Scientist: The target is a helix-turn-helix protein from Alphaproteobacteria: MVTGNQIRIARFGLRWSVQQLGEKTGIPVRTIRRIESEDGVPASSASTVQHLTETLESAGIEFIGTPNDAPGIRIHKIDAPGSDE

The starting nanobody, numbered sequentially rather than by an antibody scheme, is: EVQLQASGGGLVQAGGSLRLSCAASRSILSDFAAGWYRQAPGKQRELVASISSKGSTFYPDSVKGRFAISRDNAENTVYLQMNSLKPEDTAVYYCNTFRGIGLEFWGQGTQVTVSS

Colleague: All structures and binding outcomes here are predicted, not measured.

Scientist: The first mutant changes the binder's glutamate 104 to isoleucine in CDR3. What happens without its salt bridge to target Lys24?

Colleague: Predicted affinity falls, and the binder has no reliable placement. Isoleucine cannot pair with lysine's charge, so the bridge probably matters.

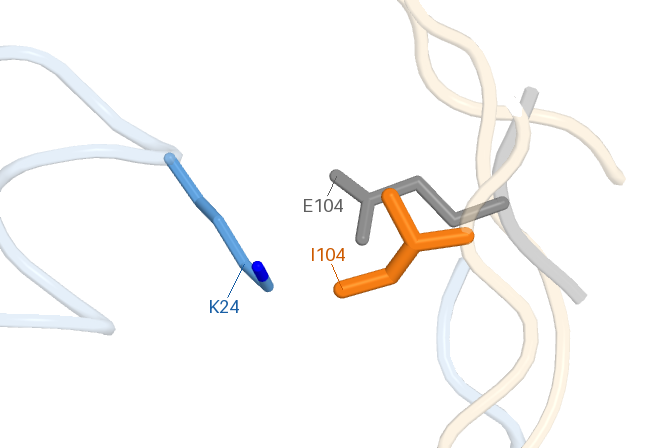
Glutamate 104 to isoleucine beside target Lys24, with the old side chain gray, the new one orange and target residues blue. These views use one predicted model apiece and draw its polar contacts as dashes; only those that persist from model to model count as bonds in the text.

Scientist: What about isoleucine 101 to tyrosine, where CDR3 rests against target Leu14?

Colleague: The modelled interaction is about as strong, so the start remains the running best. Tyrosine keeps that contact and reaches target Arg15, apparently to little benefit.

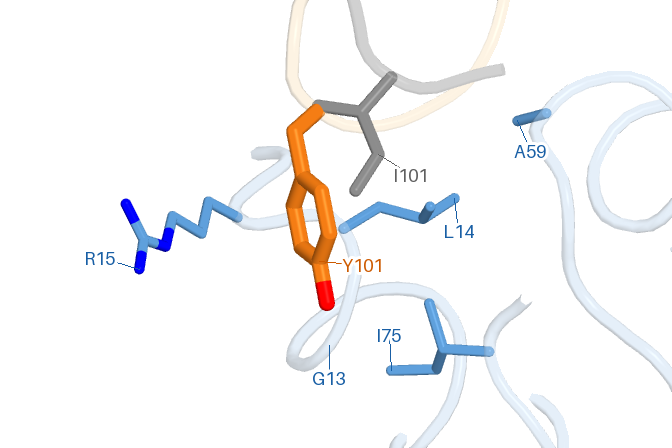
Isoleucine 101 to tyrosine near target Leu14 and Arg15.

Scientist: Take glycine 55 to alanine in CDR2 with phenylalanine 98 to alanine in CDR3. The glycine grazes target Glu54, while the ring lies against target Lys24, Thr55 and Ala59.

Colleague: This mutant is predicted to bind more weakly, with an uncertain pose. Losing the ring plausibly leaves a gap, though replacing the flexible glycine could also strain CDR2.

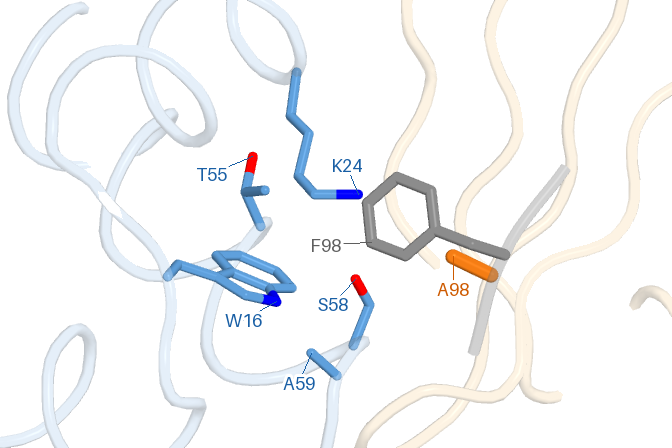
Phenylalanine 98 to alanine among target Lys24, Thr55 and Ala59.

Scientist: And alanine 34 to serine in CDR1 with lysine 54 to arginine in CDR2? The alanine has no lasting contact; the lysine touches target Glu54 and forms a salt bridge with target Glu57.

Colleague: Predicted affinity hardly moves, and neither edit is kept. Ser34 still has no steady partner, Arg54 bridges to target Glu54 instead, and binder Phe98 loses target Thr55. Either positive side chain seems to suit this acidic patch.

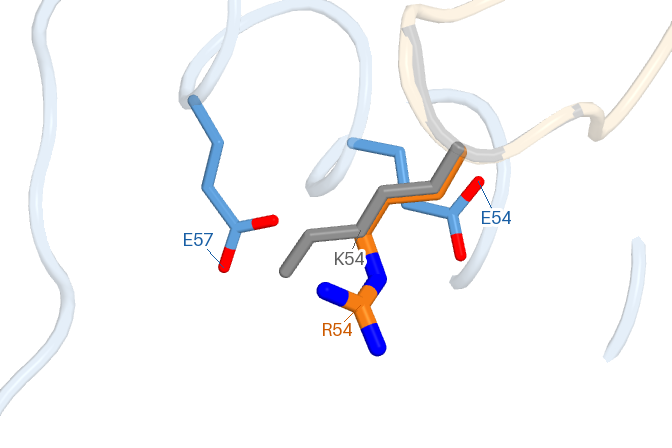
Lysine 54 to arginine beside target Glu54 and Glu57.

Scientist: Next is serine 56 to threonine with arginine 99 to aspartate. The CDR2 serine hydrogen-bonds to target His51 and Glu54, and the CDR3 arginine leans on target Ile78.

Colleague: The modelled interaction gets weaker, leaving no dependable pose. Threonine's extra methyl may crowd a snug polar site, but the charge reversal could also be responsible.

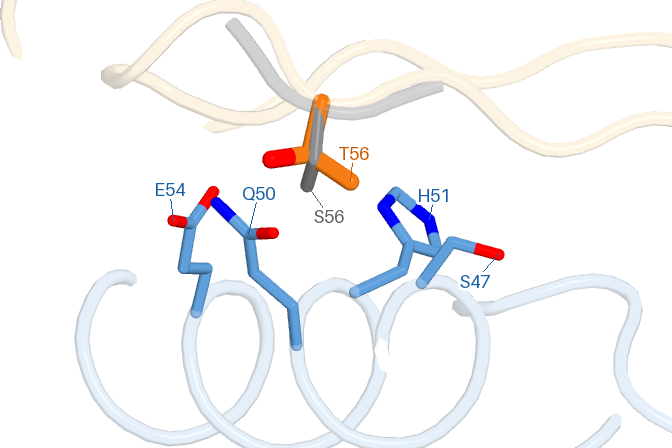
Serine 56 to threonine, laid onto the earlier design's pose, near target His51 and Glu54.

Scientist: How about serine 56 to glutamine with phenylalanine 58 to leucine, both in CDR2? The serine has those same bonds, and the ring covers target Gly26, Ile27 and His51.

Colleague: Predicted affinity falls, and the new contacts are uncertain. Glutamine may be too long for serine's bonds, and leucine may cover less surface; their effects can't be separated.

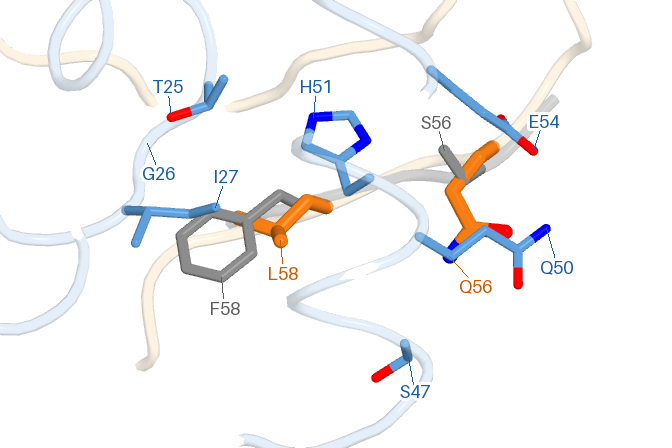
Serine 56 to glutamine and phenylalanine 58 to leucine near target Gly26, Ile27, His51 and Glu54.

Scientist: Consider serine 50 to isoleucine with leucine 103 to serine. In CDR2, Ser50 hydrogen-bonds to target His51 and the target's Lys24 backbone. In CDR3, Leu103 touches target Ala80 and Pro81.

Colleague: Predicted binding is much the same, so the start stays. Ile50 only skims target Lys24, His51 and Thr55, and Ser103 has no steady contact. The framework may compensate: binder Tyr37 shifts its bond from the target's Glu23 backbone to that of Lys24, and binder Leu47 gains target Thr25.

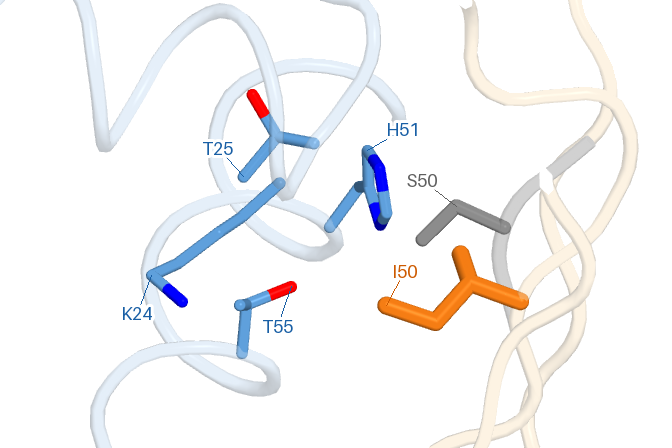
Serine 50 to isoleucine near target Lys24, His51 and Thr55.

Scientist: What does alanine 33 to histidine do? That CDR1 alanine just brushes target Ser58.

Colleague: Predicted affinity rises, making this the running best. His33 hydrogen-bonds to the backbone of target Lys24 and sits against target Thr55. Binder Phe98 gains contact with target Ser58, while binder Ser53 loses its backbone bond there. Histidine seems to span a gap that alanine leaves, adding both a ring surface and a hydrogen-bond donor.

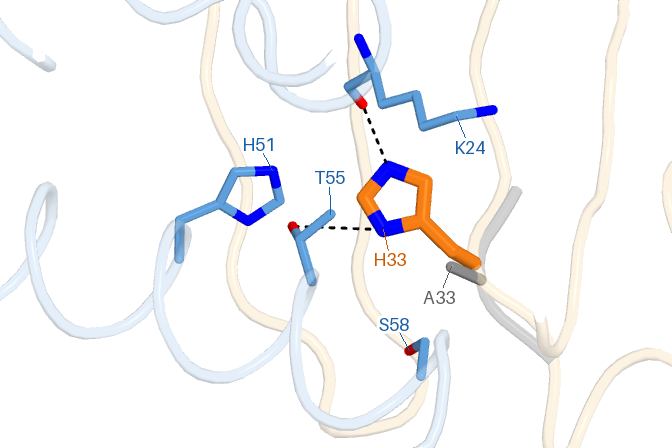
Alanine 33 to histidine among target Lys24, Thr55 and Ser58.

Scientist: On that design, what of lysine 54 to arginine with phenylalanine 58 to tyrosine? The lysine pairs with target Glu57, and the ring touches target Gly26, Ile27, Pro28 and His51.

Colleague: The modelled interaction holds level, and neither edit carries forward. Arginine keeps the salt bridge, and tyrosine keeps the ring's contacts except Pro28. Both apparently do much the same job as before.

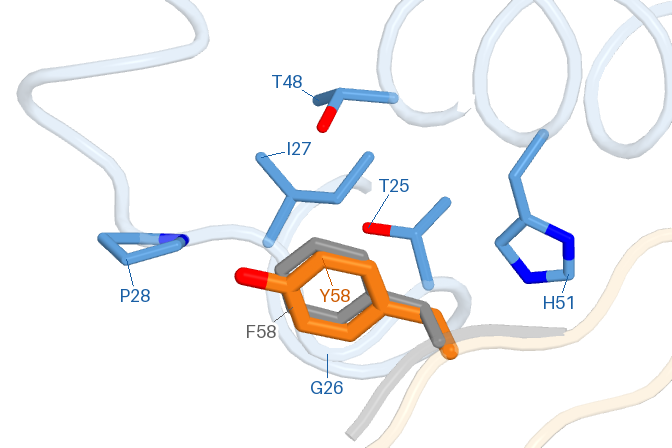
Phenylalanine 58 to tyrosine near target Gly26, Ile27, Pro28 and His51.

Scientist: Then phenylalanine 58 to asparagine, at that same patch, with glycine 100 to tyrosine? The CDR3 glycine makes a backbone-to-backbone hydrogen bond with target Ser58.

Colleague: The pair is predicted to bind more tightly and becomes the running best. Asn58 hydrogen-bonds to the target backbone at Thr25 and Gly26 and still touches His51. Tyr100 lies against target Trp16 and Ile78, and binder Asp31 and Arg99 now bond to target Ser58, though binder Phe98 loses some packing. An amide suits exposed backbone and a ring suits nonpolar surface, so either edit could supply the gain.

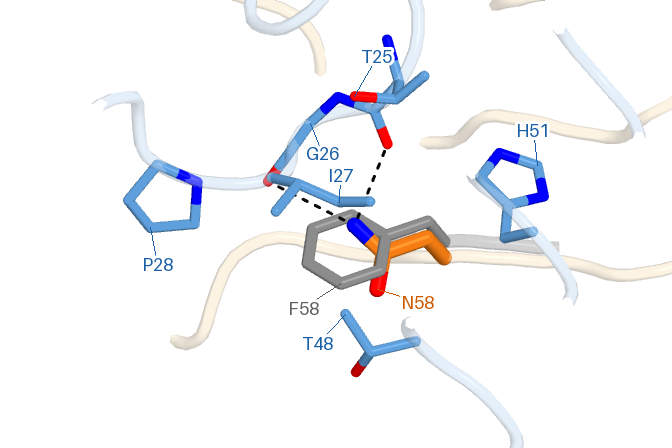
Phenylalanine 58 to asparagine near target Thr25, Gly26 and His51.

Scientist: What about serine 56 to aspartate alone? The serine nestles against target Gln50 and His51, bonding to the target's His51 and Glu54.

Colleague: Predicted affinity falls sharply, and no trustworthy pose emerges. Aspartate probably puts a negative charge beside target Glu54 while removing the hydroxyl that donates a hydrogen bond to it.

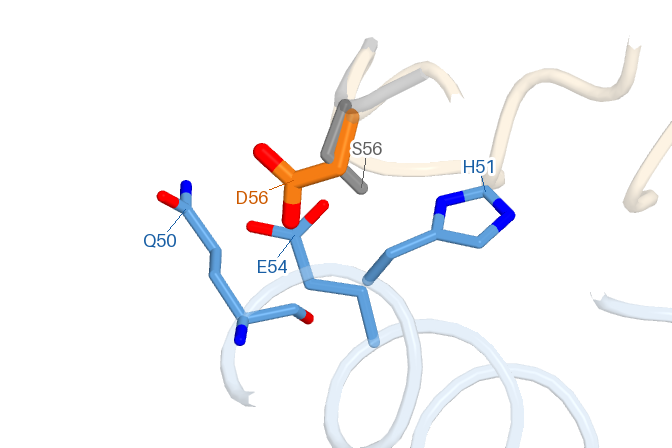
Serine 56 to aspartate, laid onto the earlier design's pose, near target Gln50, His51 and Glu54.

Scientist: Next come arginine 99 to histidine and leucine 103 to glycine in CDR3. The arginine bonds to the target's Ser58 backbone and touches its Ile78; the leucine meets target Ala80.

Colleague: The modelled interaction gets stronger, and both edits join the running best. His99 only grazes target Ser58 and Gly103 has no stable partner, so their own contacts don't explain it. The loop may settle better: binder Phe98 regains target Ser58 and Ala59, and binder Tyr100 gains a backbone-to-backbone bond with that serine. Binder His33 and Ile101 do lose some contacts.

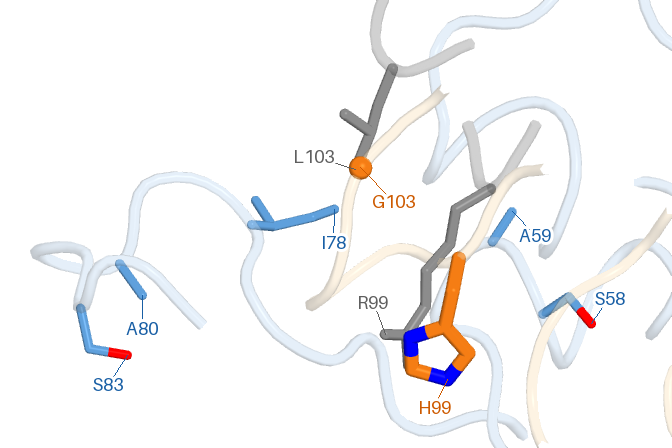
Arginine 99 to histidine and leucine 103 to glycine near target Ser58, Ile78 and Ala80.

Scientist: And histidine 33 to glycine? The histidine still bonds to the target's Lys24 backbone and rests on its Thr55.

Colleague: That mutant is predicted to bind far more weakly. Gly33 merely brushes target Ser58, the binder shifts, and its Tyr100 loses the backbone bond to that serine. New contacts elsewhere don't compensate, suggesting that histidine helps anchor the whole arrangement.

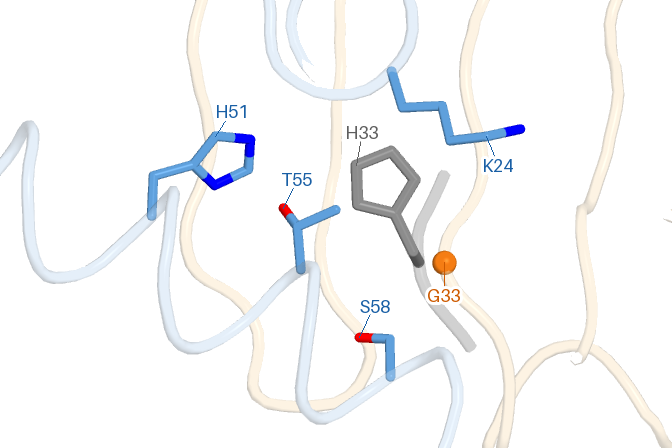
Histidine 33 to glycine among target Lys24, Thr55 and Ser58.

Scientist: How does serine 53 to threonine fare with tyrosine 100 to valine? The CDR2 serine skims target Ser58. The tyrosine now lies along target Ala59, Gly60, His76 and Lys77, with backbone bonds to target Ser58 and Lys77.

Colleague: The modelled interaction gets much weaker. Thr53 makes the same faint contact, while Val100 keeps target Ser58, Ala59 and Gly60 but loses His76 and Lys77. Valine's shorter reach is the likely cause, although threonine may contribute.

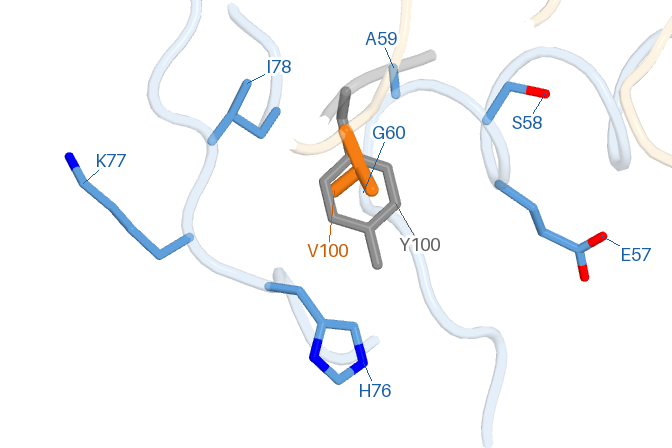
Tyrosine 100 to valine near target Ser58, Ala59, Gly60, His76 and Lys77.

Scientist: What about histidine 33 to valine with phenylalanine 98 to tyrosine? The histidine engages target Lys24 and Thr55, and the phenylalanine sits among target Trp16, Lys24, Ser58 and Ala59.

Colleague: Predicted affinity falls steeply, and the binder can't be placed with confidence. Valine cannot make histidine's side-chain hydrogen bond, and tyrosine's hydroxyl may not fit. Either or both could be responsible.

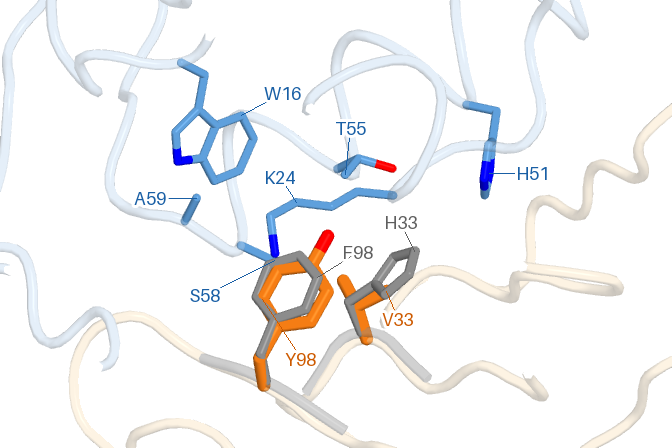
Histidine 33 to valine and phenylalanine 98 to tyrosine near target Trp16, Lys24, Thr55 and Ala59.

Scientist: Take phenylalanine 32 to tyrosine in CDR1 with isoleucine 101 to valine in CDR3. They lightly touch target Ser58 and Lys77, respectively.

Colleague: Little changes in predicted affinity, and the running best stands. Tyr32 keeps its faint contact, Val101 has none that lasts, and binder Ser50 loses its packing with target His51. Both edited positions seem peripheral.

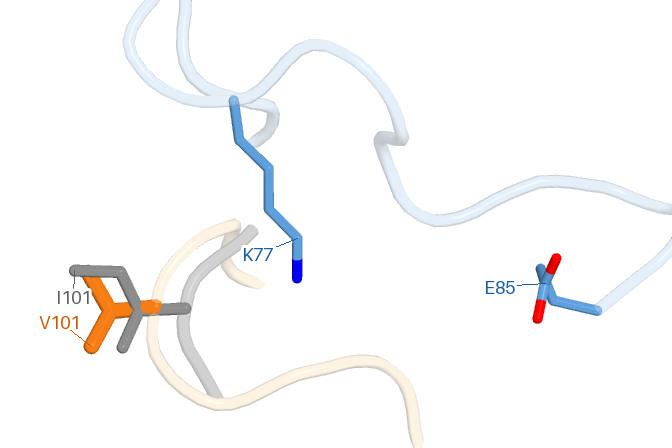
Isoleucine 101 to valine near target Lys77 and Glu85.

Scientist: And tyrosine 100 to isoleucine with isoleucine 101 to leucine? The tyrosine spans the target from Ser58 across to His76 and Lys77, while its neighbour grazes that lysine.

Colleague: This mutant is predicted to bind more weakly. Ile100 touches target Ser58, Ala59 and Gly60 but lacks tyrosine's backbone bonds and its reach to target His76 and Lys77. Those losses probably outweigh Leu101 meeting target Ile78 and some added CDR2 hydrogen bonds, though neither edit is isolated.

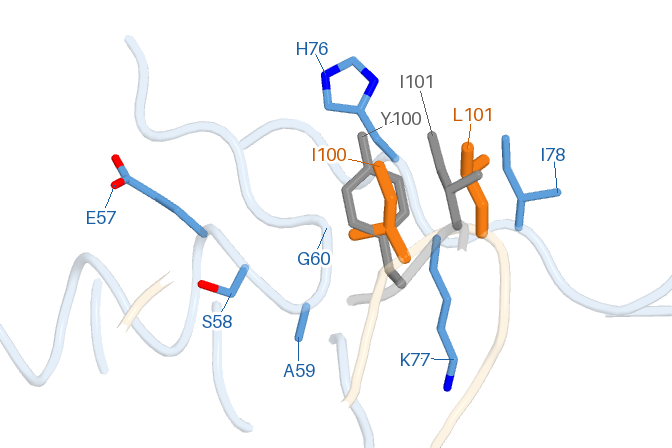
Tyrosine 100 to isoleucine and isoleucine 101 to leucine near target Ser58, His76, Lys77 and Ile78.

Scientist: What of serine 52 to phenylalanine with tyrosine 100 to glutamine? The CDR2 serine hydrogen-bonds to target Glu54, and the tyrosine covers that same surface.

Colleague: The modelled interaction gets far weaker, with no convincing pose. Phenylalanine removes a hydroxyl and may crowd target Glu54, while glutamine lacks tyrosine's broad ring. Both are plausible causes.

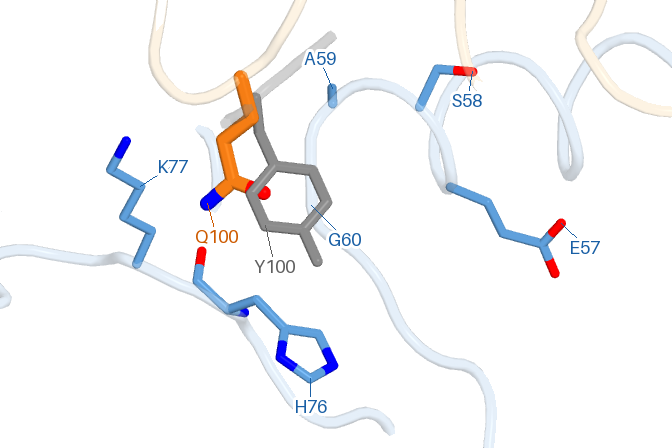
Tyrosine 100 to glutamine, laid onto the earlier design's pose, near target Ser58, Ala59, His76 and Lys77.

Scientist: Which design comes out best overall?

Colleague: It carries alanine 33 to histidine, phenylalanine 58 to asparagine, arginine 99 to histidine, glycine 100 to tyrosine and leucine 103 to glycine. It is predicted to bind far more tightly than the start, with moderate confidence in the interface.

Its sequence is: EVQLQASGGGLVQAGGSLRLSCAASRSILSDFHAGWYRQAPGKQRELVASISSKGSTNYPDSVKGRFAISRDNAENTVYLQMNSLKPEDTAVYYCNTFHYIGGEFWGQGTQVTVSS

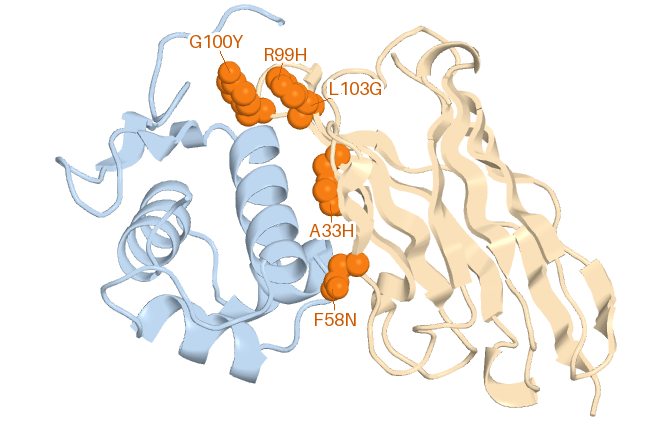
The final complex, with the target pale blue, the binder pale orange and side chains that differ from the start as orange spheres.

Scientist: So what does this target want from a binder?

Colleague: The predictions favor hydrogen bonds to the target backbone from Lys24 to Gly26. Binder His33 has the clearest support, Asn58 comes from a paired edit, and Ser50 appears replaceable. Facing target His51 and Glu54, they favor small hydroxyl side chains, binder Ser52 and Ser56. They also favor complementary charges: binder Glu104 for target Lys24, and lysine or arginine at binder position 54 for target Glu54 and Glu57.

In CDR3 they favor aromatic rings, Phe98 near target Trp16 and Ala59 and Tyr100 reaching target His76 and Lys77, although that evidence comes from paired edits. Binder positions 32, 34, 101 and 103 look more forgiving. The binder edits to avoid, by these predictions, are shrinking His33, removing Glu104's charge, placing an acid at 56 and, less certainly, enlarging Ser52 or Ser56 or giving up either CDR3 ring.